# Designing a nanobody against the UPF0235 protein DD641_09255

How does a binder hold a surface that is both oily and charged? This site on the bacterial UPF0235 protein DD641_09255 mixes leucines and aromatic rings with lysines and the end of the chain. Nonpolar groups gain from burial, while charges and backbone groups need partners to replace the water they lose.

Target sequence: MKKSDSSRSSKYPFLSSTEHGIILKLYIQPAASKNEIAGMHGGRLKIKLISLPVEGAANKLLIEFLAKTLDIKKRVITILHGMKAREKSVKIEGVSAEHLGDKLKNLLSV

Starting nanobody: DVQLQASGGGSVQAGGSLRLSCVASQNLSDFPAVGWYRQVPGSQRERVALIVLGVPEYAGSVEGRFTISRDNAKNSIYLQMNNLKPEDSAVYYCRARRGRIYWGQGTQVTVSS

The two are predicted to dock like this:
């Protein structure tokens, strides 16, 4: 058995706990008119970014957007998978899935 | 702009059921939050049920009796209302949010004892 068992399910399919924080599963839609959370895509959190189609620009903008939107420091955000893909996995250290889920709910419920 | 059209309201005796529908003019898959609110004359609109990033949430007074769902292929949001009570009588409004909030026209629900 080589799968990590430290991940825990949350009520959001794109968000899971680890021993060191959370993993956030994303779908990135670049070349948008504004940066925003735009619902869901295939169980992933869909994020639209204004990024140009230049390698690396979307990843930098994604980290900046997440840090600002979730009020967390950029240094705790790491892209684990999908550096060159629309489907990305991001690790965020030092936060719980419950806390992050509550932040997202509050951002979107008002 | 997104236009929302709510329907399915009507009159029913207590204990009855109704199903509300809300059809959007645009693709709802881009909307991270959709839901239903209700308003009794003289009061503010109150939240009934939301789906936020795929997770339903309910006001305590309706939990266990109401079920919210969405069908993105049909651009529709539904509210199944079971075991209706007179205090559920209100105008029901669908709402969709993507940055800006969009409201539908209301549909009247009247529950007689």
């Amino acid at each position: 058995m080589k799968k990590s068992d430290s991940s825990r399910s949350s009520k959001y399919p794109f968000l899971s706990s680890t021993e060191h924080g959370i993993i956030l599963k994303l779908y990135i839609q670049p070349a948008a008119s504004k940066n925003e959370i735009a619902g869901m895509h295939g169980g992933r959190l869909k994020i639209k970014l204004i990024s140009l189609p230049v390698e690396g620009a979307a990843n930098k903008l994604l980290i900046e957007f997440l840090a600002k939107t979730l009020d967390i420091k950029k240094r705790v955000i790491t892209i684990l998978h999908g550096m060159k893909a629309r489907e990305k996995s991001v690790k965020i250290e030092g936060v719980s899935a419950e806390h992050l889920g509550d932040k997202l709910k509050n951002l979107l419920s008002v | 702009d997104v236009q929302l059209q709510a329907s399915g309201g009507g009159s029913v005796q207590a204990g009855g059921s109704l199903r509300l529908s809300c059809v959007a003019s645009q693709n709802l898959s881009d909307f991270p939050a959709v839901g239903w609110y209700r308003q009794v004359p003289g009061s503010q609109r109150e939240r009934v049920a939301l789906i936020v990033l795929g997770v339903p949430e309910y006001a305590g007074s309706v939990e266990g009796r109401f079920t919210i769902s969405r069908d993105n292929a049909k651009n529709s949001i539904y509210l199944q209302m079971n075991n209706l009570k007179p205090e559920d009588s209100a105008v029901y409004y669908c709402r969709a949010r993507r940055g800006r909030i969009y409201w539908g026209q209301g549909t009247q629900v009247t529950v007689s004892s």

Numbering runs sequentially along each chain, without an antibody scheme. Substitutions are always in the nanobody, whose binding loops are CDR1, CDR2 and CDR3, and each step is compared with the running best. However plausible they look, all structures and binding effects here are computed, not measured.

## Step 1: Asp30Lys/Glu57Lys

Problem: What happens when acidic residues in CDR1 and CDR2 both become lysine?

Solution: The variant is predicted to bind far worse and cannot be placed reliably, so the starting design stays. In that design, Asp30 forms salt bridges with the target's Lys46 and Lys48, and Glu57 with its Lys11 and Lys105. Reversing both charges probably turns attraction into repulsion.

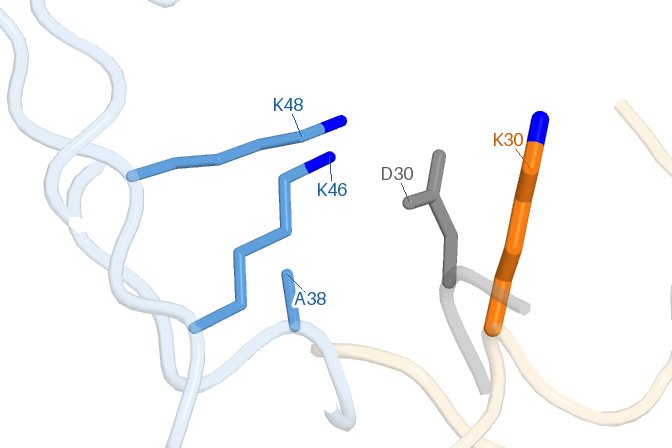
Asp30Lys, with the old side chain in gray, the new one in orange and the target's Ala38, Lys46 and Lys48 in blue. These views use one predicted model apiece and draw its polar contacts as dashes; the text counts only contacts that most of the models share.

## Step 2: Ser29Glu/Leu50Met

Problem: How does the design fare with an acid in CDR1 and methionine in CDR2?

Solution: The predicted effect is positive, and this becomes the running best. Leu50 lies against the target's Ser109, whereas the longer, flexible Met50 also reaches Lys105 and the terminal Val110. Glu29, like the serine, only grazes the target. Hydrogen bonds to the target's tail shift too: those from Arg95 and Arg97 to the Ser109 and Val110 backbone go, while framework residues Tyr37 and Arg47 bond to the Val110 backbone. A better-held tail may explain the gain, though neither substitution is tested alone.

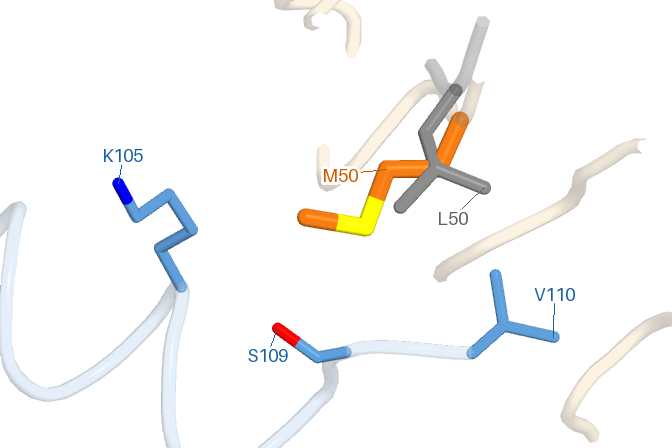
Leu50Met beside the target's Lys105, Ser109 and Val110.

## Step 3: Arg95Lys/Arg97Lys/Gly99Pro

Problem: What follows from swapping two CDR3 arginines for lysines and stiffening the loop with proline?

Solution: These substitutions are predicted to weaken binding and are dropped. Arg95 rests on the target's Val110, but Lys95 finds no lasting contact. Lys97 keeps arginine's hydrogen bond to the target's Ser109 backbone but loses Leu108, and Pro99 gives up glycine's faint contacts. The framework bonds to Val110 also vanish, suggesting a looser tail despite unchanged charge.

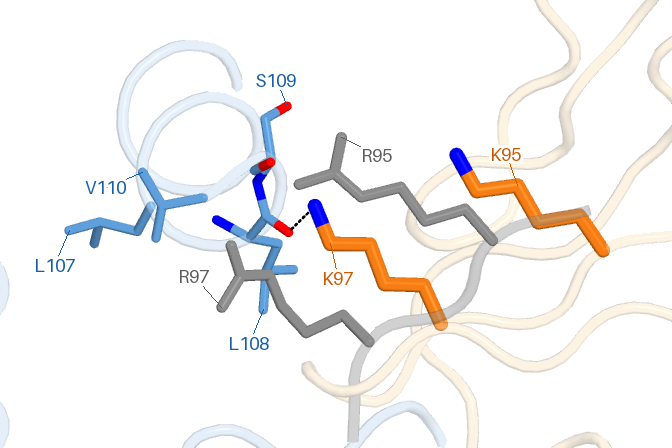
Arg95Lys and Arg97Lys near the target's Leu107, Leu108, Ser109 and Val110.

## Step 4: Glu29His/Gly35His/Arg95Leu

Problem: What do two histidines in CDR1 and a leucine in CDR3 do?

Solution: Together they are predicted to strengthen binding greatly, giving a new running best. Gly35 hardly reaches the target's Val110, while His35 packs against Ser109 and Val110 and hydrogen-bonds to the Val110 backbone. Leu95 replaces arginine's contact with that valine with a purely nonpolar one. The nanobody's Arg97 and Ile101 join in as Ala33 and Met50 let go of it. His29 remains marginal. Enclosing the valine while satisfying its backbone is a likely reason for the gain, but the three substitutions share the credit.

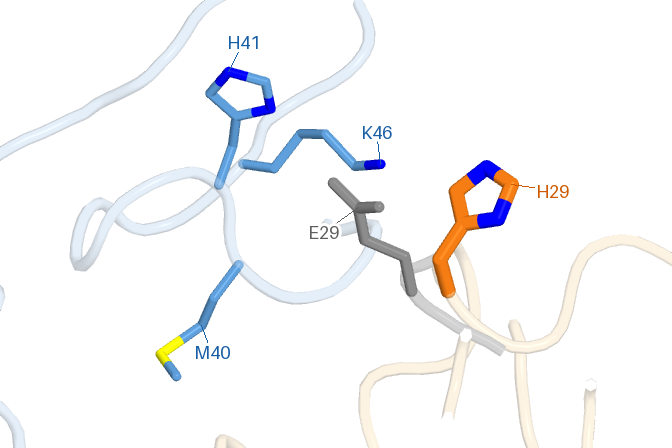
Glu29His near the target's Met40, His41 and Lys46.

## Step 5: Val52Leu/Glu57Val

Problem: How does a more hydrophobic CDR2 compare?

Solution: It is predicted to destabilize the complex markedly, so the step 4 design stays. Leu52 keeps valine's contacts with the target's Lys105 and Leu108 but loses Ser109. Val57 cannot form glutamate's salt bridge to Lys105, and the nanobody's His35 and Arg47 lose their bonds to the tail. Added hydrophobicity apparently does not make up for these polar pairings.

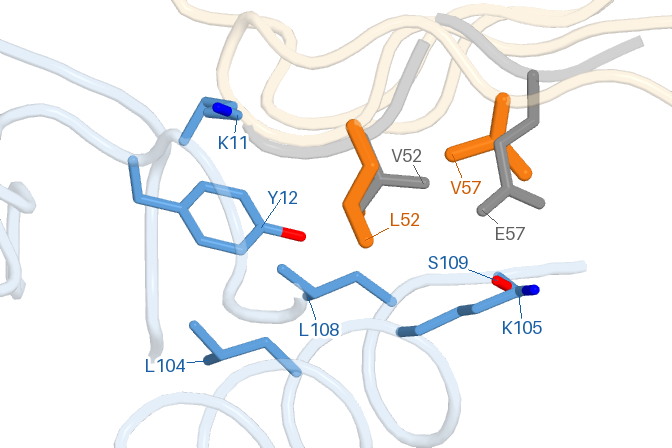
Val52Leu and Glu57Val with the target's Lys11, Lys105, Leu108 and Ser109.

## Step 6: Gly54Phe/Val55Ile

Problem: What comes of enlarging two neighboring CDR2 residues?

Solution: The design is predicted to bind much worse and is set aside. Phe54 packs against the target's Met40, which glycine only brushes, and Ile55 keeps valine's contacts with Lys11 and Tyr12. The nanobody's Asp30 loses its salt bridge to the target's Lys48, but the contacts hardly explain so large a drop. The loop may need glycine's flexibility.

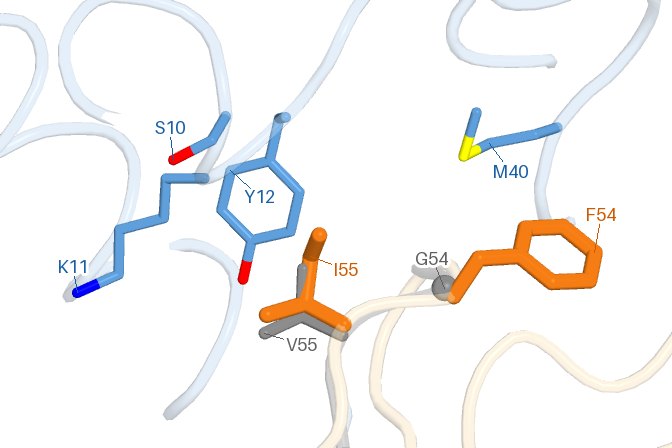
Gly54Phe and Val55Ile near the target's Lys11, Tyr12 and Met40.

## Step 7: Pro32Tyr/Leu53Phe/Arg97Lys

Problem: What is the effect of aromatic rings in CDR1 and CDR2, plus lysine in CDR3?

Solution: The predicted effect is strongly negative, with no dependable binding geometry, and the variant is discarded. In the running best, Pro32 lies on the target's Ala38 and Leu108, and Arg97 holds the tail. Leu53 fills a largely hydrophobic pocket formed by the target's Tyr12, Phe14, Gly39, Met40, Leu45, Leu104 and Leu108. Two larger rings may crowd this area.

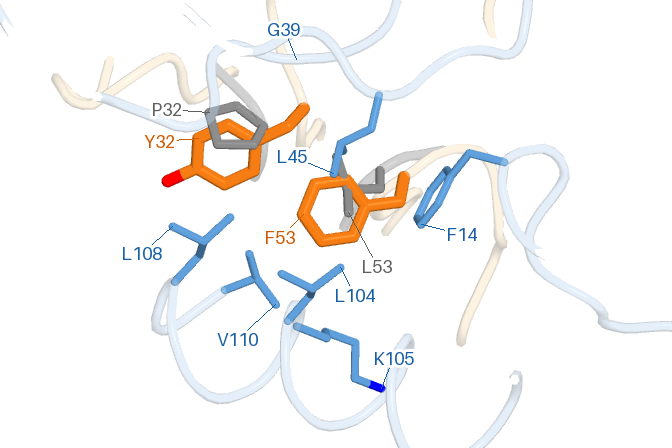
Pro32Tyr and Leu53Phe with the target's Phe14, Gly39, Leu45 and Leu108.

## Step 8: Ala33Ser/Leu53Phe/Arg98Met

Problem: How does Phe53 fare alongside serine in CDR1 and methionine in CDR3?

Solution: This combination is predicted to impair binding severely and is not kept. Phe53 occupies the pocket, gaining the target's Ile37 but losing Leu104. Ser33 adds a hydrogen bond to the target's Leu108 backbone, and Met98 removes a positive charge near its Lys48. Yet the nanobody's His35 releases Val110, so the local gains may come at the cost of overall fit.

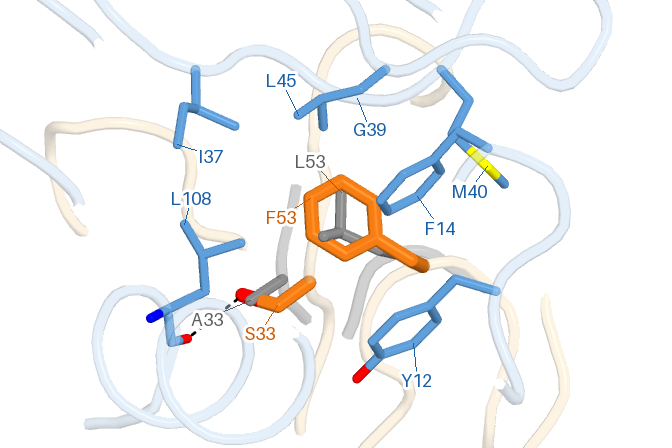
Ala33Ser and Leu53Phe with the target's Phe14, Ile37, Leu45 and Leu108.

## Step 9: His35Asn/Val52Ala/Leu95Lys

Problem: What happens with smaller residues in CDR1 and CDR2 and a new charge in CDR3?

Solution: The variant is predicted to bind far worse, leaving the running best unchanged. Asn35 loses histidine's hold on the tail, and Ala52 gives up valine's packing on the target's Lys105, Leu108 and Ser109. Lys95 trades leucine's packing on the target's Val110 for a backbone hydrogen bond, while Tyr37 and Arg47 lose theirs. The shorter side chains probably leave gaps.

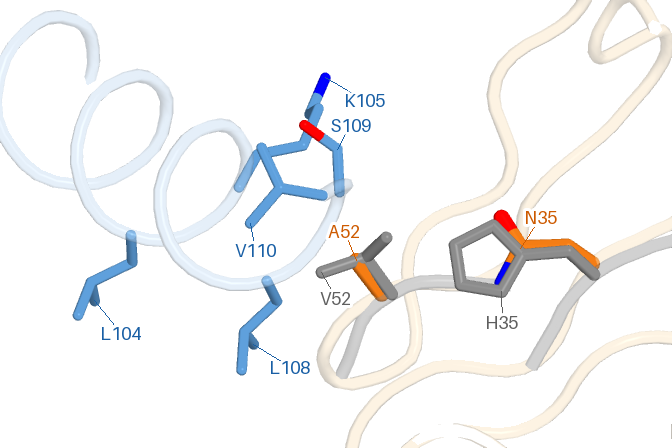
His35Asn and Val52Ala near the target's Lys105, Leu108, Ser109 and Val110.

## Step 10: Pro32Val/Ala33Val/Met50Asn

Problem: How do two CDR1 valines and a CDR2 asparagine affect the complex?

Solution: They are predicted to destabilize it greatly and are dropped. No convincing arrangement emerges, so any explanation is tentative. Losing Pro32 may loosen the loop over the target's Ala38 and Leu108, Val33 adds bulk where alanine skims the surface, and the short, polar Asn50 seems unlikely to match methionine's packing on the target's Lys105 and Ser109.

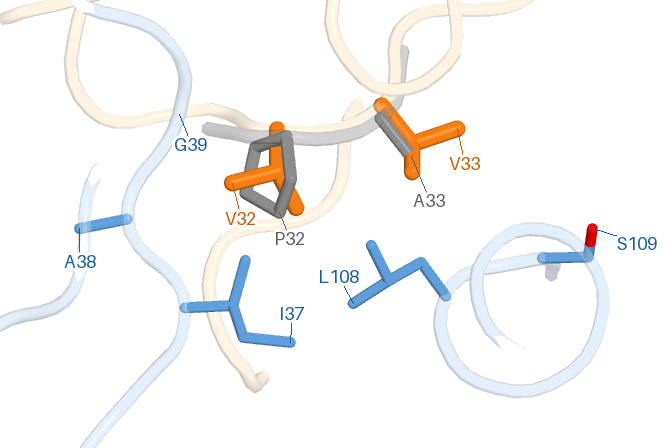
Pro32Val and Ala33Val beside the target's Ile37, Ala38, Gly39 and Leu108.

## Step 11: Leu53Ile/Arg98Tyr

Problem: What results from leucine's isomer in CDR2 and tyrosine in CDR3?

Solution: The pair is predicted to weaken binding sharply and is not carried forward. Tyr98 hydrogen-bonds to the target's Lys48, replacing a like-charge approach, but gives up arginine's packing on Glu36. Ile53 loses the Gly39 and Met40 side of the target's pocket. Isoleucine branches closer to the backbone than leucine, so shape may matter even at equal size.

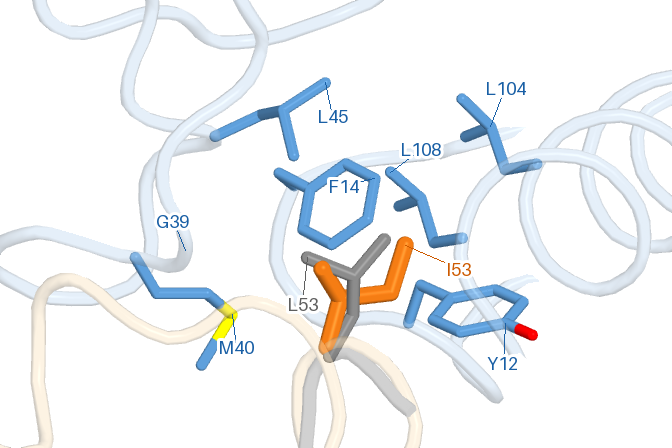
Leu53Ile among the target's Tyr12, Phe14, Gly39, Met40 and Leu45.

## Step 12: Leu53Gln/Val55Ala

Problem: What do glutamine and alanine do in CDR2?

Solution: The predicted effect is very negative, the docking is uncertain, and the running best stands. Gln53 would bring an amide into the oily pocket that leucine fills, with few partners to repay the loss of water. Ala55 would offer the target's Lys11 and Tyr12 less surface than valine.

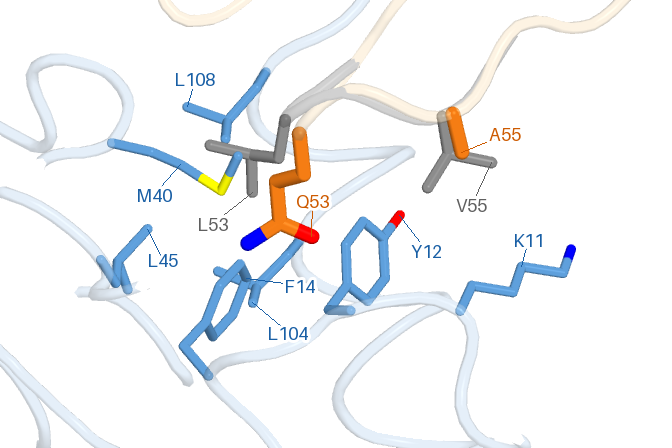
Leu53Gln and Val55Ala laid onto the earlier design's pose, near the target's Lys11, Tyr12, Phe14 and Leu45.

## Step 13: Leu53Met/Leu95Ser/Arg97His

Problem: How does methionine in CDR2 combine with serine and histidine in CDR3?

Solution: The result is predicted to bind much worse and is left behind. Met53 stays in the pocket but misses the target's Gly39 and Met40. Ser95 loses leucine's contact with the target's Val110, while His97 and His35 move their hydrogen bonds back along the target, to the Leu107 and Leu108 backbone respectively. Both pocket and tail appear less well held.

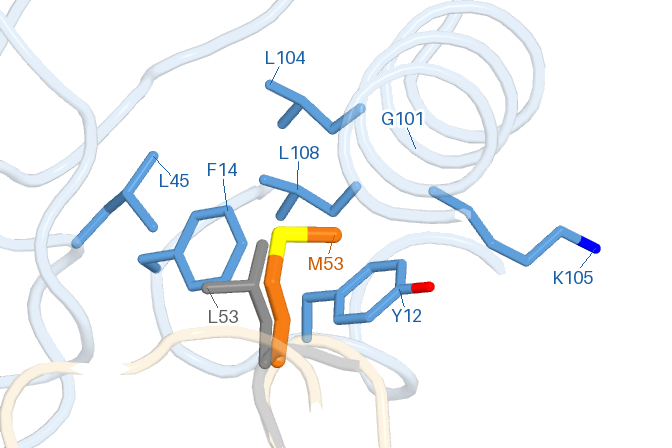
Leu53Met with the target's Tyr12, Phe14, Leu45, Leu104 and Leu108.

## Step 14: Leu53Phe/Glu57Ser

Problem: What if Phe53 comes with a serine farther along CDR2?

Solution: This is predicted to impair binding heavily, yields no trustworthy placement, and is dropped. Serine cannot reproduce the salt bridge from Glu57 to the target's Lys105, and phenylalanine may strain leucine's pocket. Every Phe53 variant so far fares poorly, though always with other substitutions present.

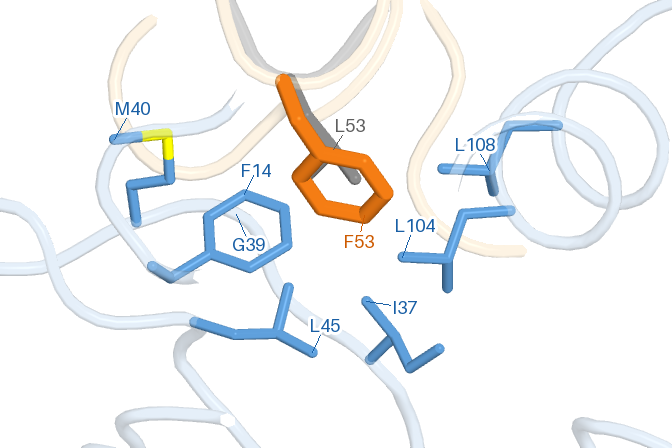
Leu53Phe near the target's Phe14, Ile37, Met40, Leu45 and Leu104.

## Step 15: Gly54Arg/Val55Pro

Problem: How does CDR2 respond to arginine followed by proline?

Solution: The change is predicted to destabilize the complex severely and is not adopted. With the binding mode unresolved, the cause is uncertain. Replacing Gly54 and adding proline both restrict the backbone, which could dislodge neighboring Leu53 and forfeit valine's packing on the target's Lys11 and Tyr12.

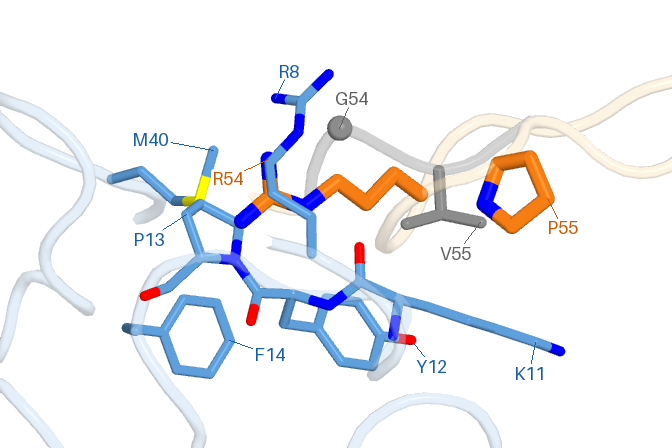
Gly54Arg and Val55Pro laid onto the earlier design's pose, near the target's Arg8, Lys11, Tyr12 and Met40.

## Step 16: His29Glu/His35Tyr/Leu53Thr

Problem: What follows from replacing both new CDR1 histidines and putting threonine in CDR2?

Solution: The design is predicted to bind far worse, so the running best remains. Of leucine's pocket contacts, Thr53 keeps only the target's Phe14. Tyr35 still touches the target's Val110 but bonds to the Leu108 backbone instead, and Leu95 loses that valine. A new hydrogen bond from Glu29 to the target's His41 seems small compensation for an underfilled pocket.

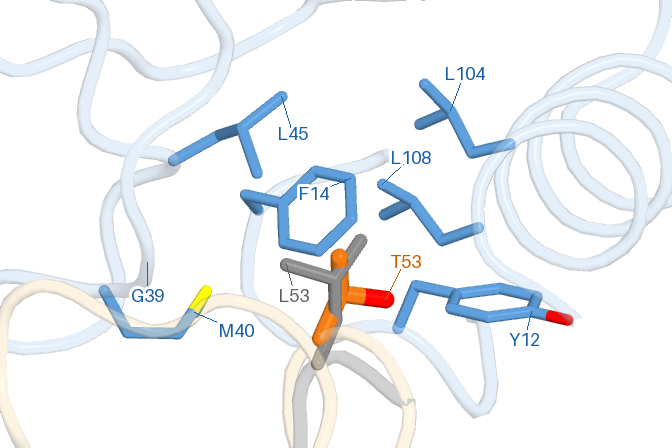
Leu53Thr with the target's Tyr12, Phe14, Met40, Leu45 and Leu108.

## Step 17: Met50His/Val52Glu

Problem: What happens when two nonpolar CDR2 residues become histidine and glutamate?

Solution: They are predicted to weaken binding drastically, leaving no credible pose, and are discarded. Met50 and Val52 both pack against the target's Lys105, which might seem to invite an acid. But lysine's stem is nonpolar, and Val52 also covers the target's Leu108, where burying a charge is probably costly.

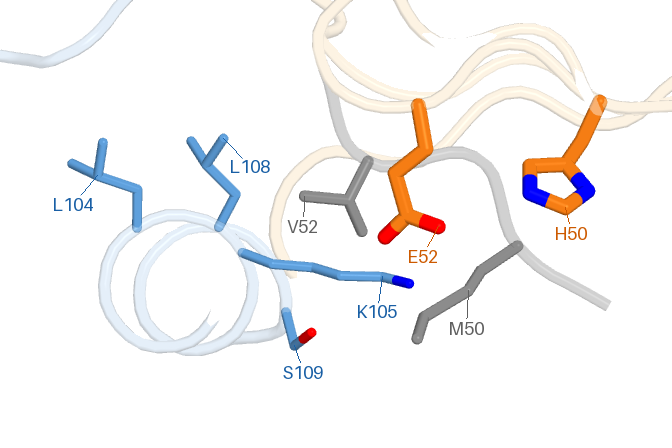
Met50His and Val52Glu beside the target's Leu104, Lys105, Leu108 and Ser109.

## Step 18: Leu53Ile/Leu95Tyr/Arg98Tyr

Problem: How do the step 11 substitutions fare with a further tyrosine in CDR3?

Solution: The predicted effect is again strongly negative, and nothing is retained. Ile53 now misses the target's Leu45 as well as Gly39 and Met40, while Tyr98 again bonds to its Lys48. Tyr95 keeps leucine's packing on the target's Val110 and adds a backbone hydrogen bond, but His35 and Tyr37 lose theirs. The ring may simply displace existing partners.

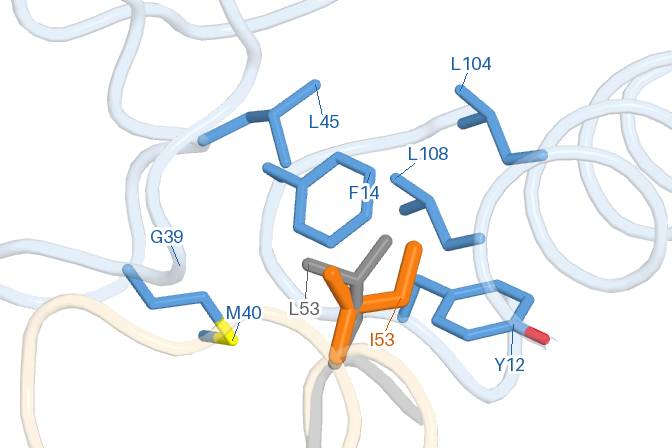
Leu53Ile with the target's Tyr12, Phe14, Leu45, Leu104 and Leu108.

## Step 19: Asp30Tyr/Leu53Val/Ile101Thr

Problem: What is the effect of tyrosine in CDR1, valine in CDR2 and threonine in CDR3?

Solution: The trio is predicted to impair binding greatly and is dropped. Tyr30 forfeits aspartate's salt bridges to the target's Lys46 and Lys48. Val53 reaches only Phe14, Met40 and Leu45 in the target's pocket. Thr101 scarcely meets the Val110 that isoleucine packs against, and His35 and Tyr37 release it too. Each loss plausibly contributes.

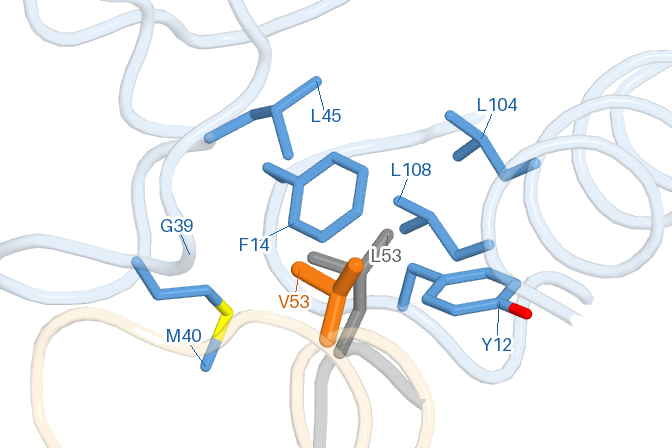
Leu53Val among the target's Tyr12, Phe14, Met40, Leu45 and Leu104.

## The final design

The best design overall comes from step 4 and carries Ser29His/Gly35His/Leu50Met/Arg95Leu relative to the start. It is predicted to bind far better than the starting nanobody, with a confidently modelled interface.

Final sequence: DVQLQASGGGSVQAGGSLRLSCVASQNLHDFPAVHWYRQVPGSQRERVAMIVLGVPEYAGSVEGRFTISRDNAKNSIYLQMNNLKPEDSAVYYCLARRGRIYWGQGTQVTVSS

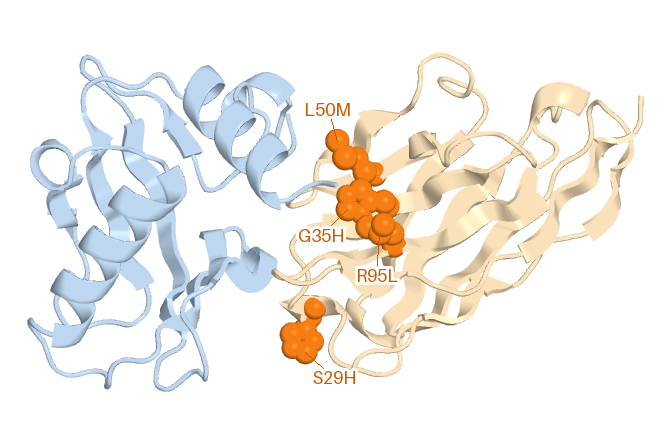
The final complex, with the target in pale blue, the nanobody in pale orange and side chains that differ from the start as orange spheres.

## What this target wants from a binder

The predictions favor leucine at nanobody position 53, filling the target's pocket around Tyr12, Phe14, Met40, Leu45, Leu104 and Leu108. Around it they favor Gly54 and modest nonpolar residues: Pro32, Met50, Val52 and Val55.

They also favor enclosing the target's terminal Val110. The nanobody's Leu95 and Ile101 supply nonpolar packing, Tyr37 and Arg47 supply hydrogen bonds to its backbone, His35 does both, and Arg97 bonds to the adjacent Ser109. Acids suit the flanking lysines, with the nanobody's Asp30 facing the target's Lys46 and Lys48, and Glu57 facing Lys105.

The predictions disfavor removing or reversing those acids, resizing or reshaping residue 53, making the nonpolar contacts polar, and adding contacts that unseat the tail. Because substitutions always come in groups, these preferences are inferred from recurring patterns and are not established for any single position.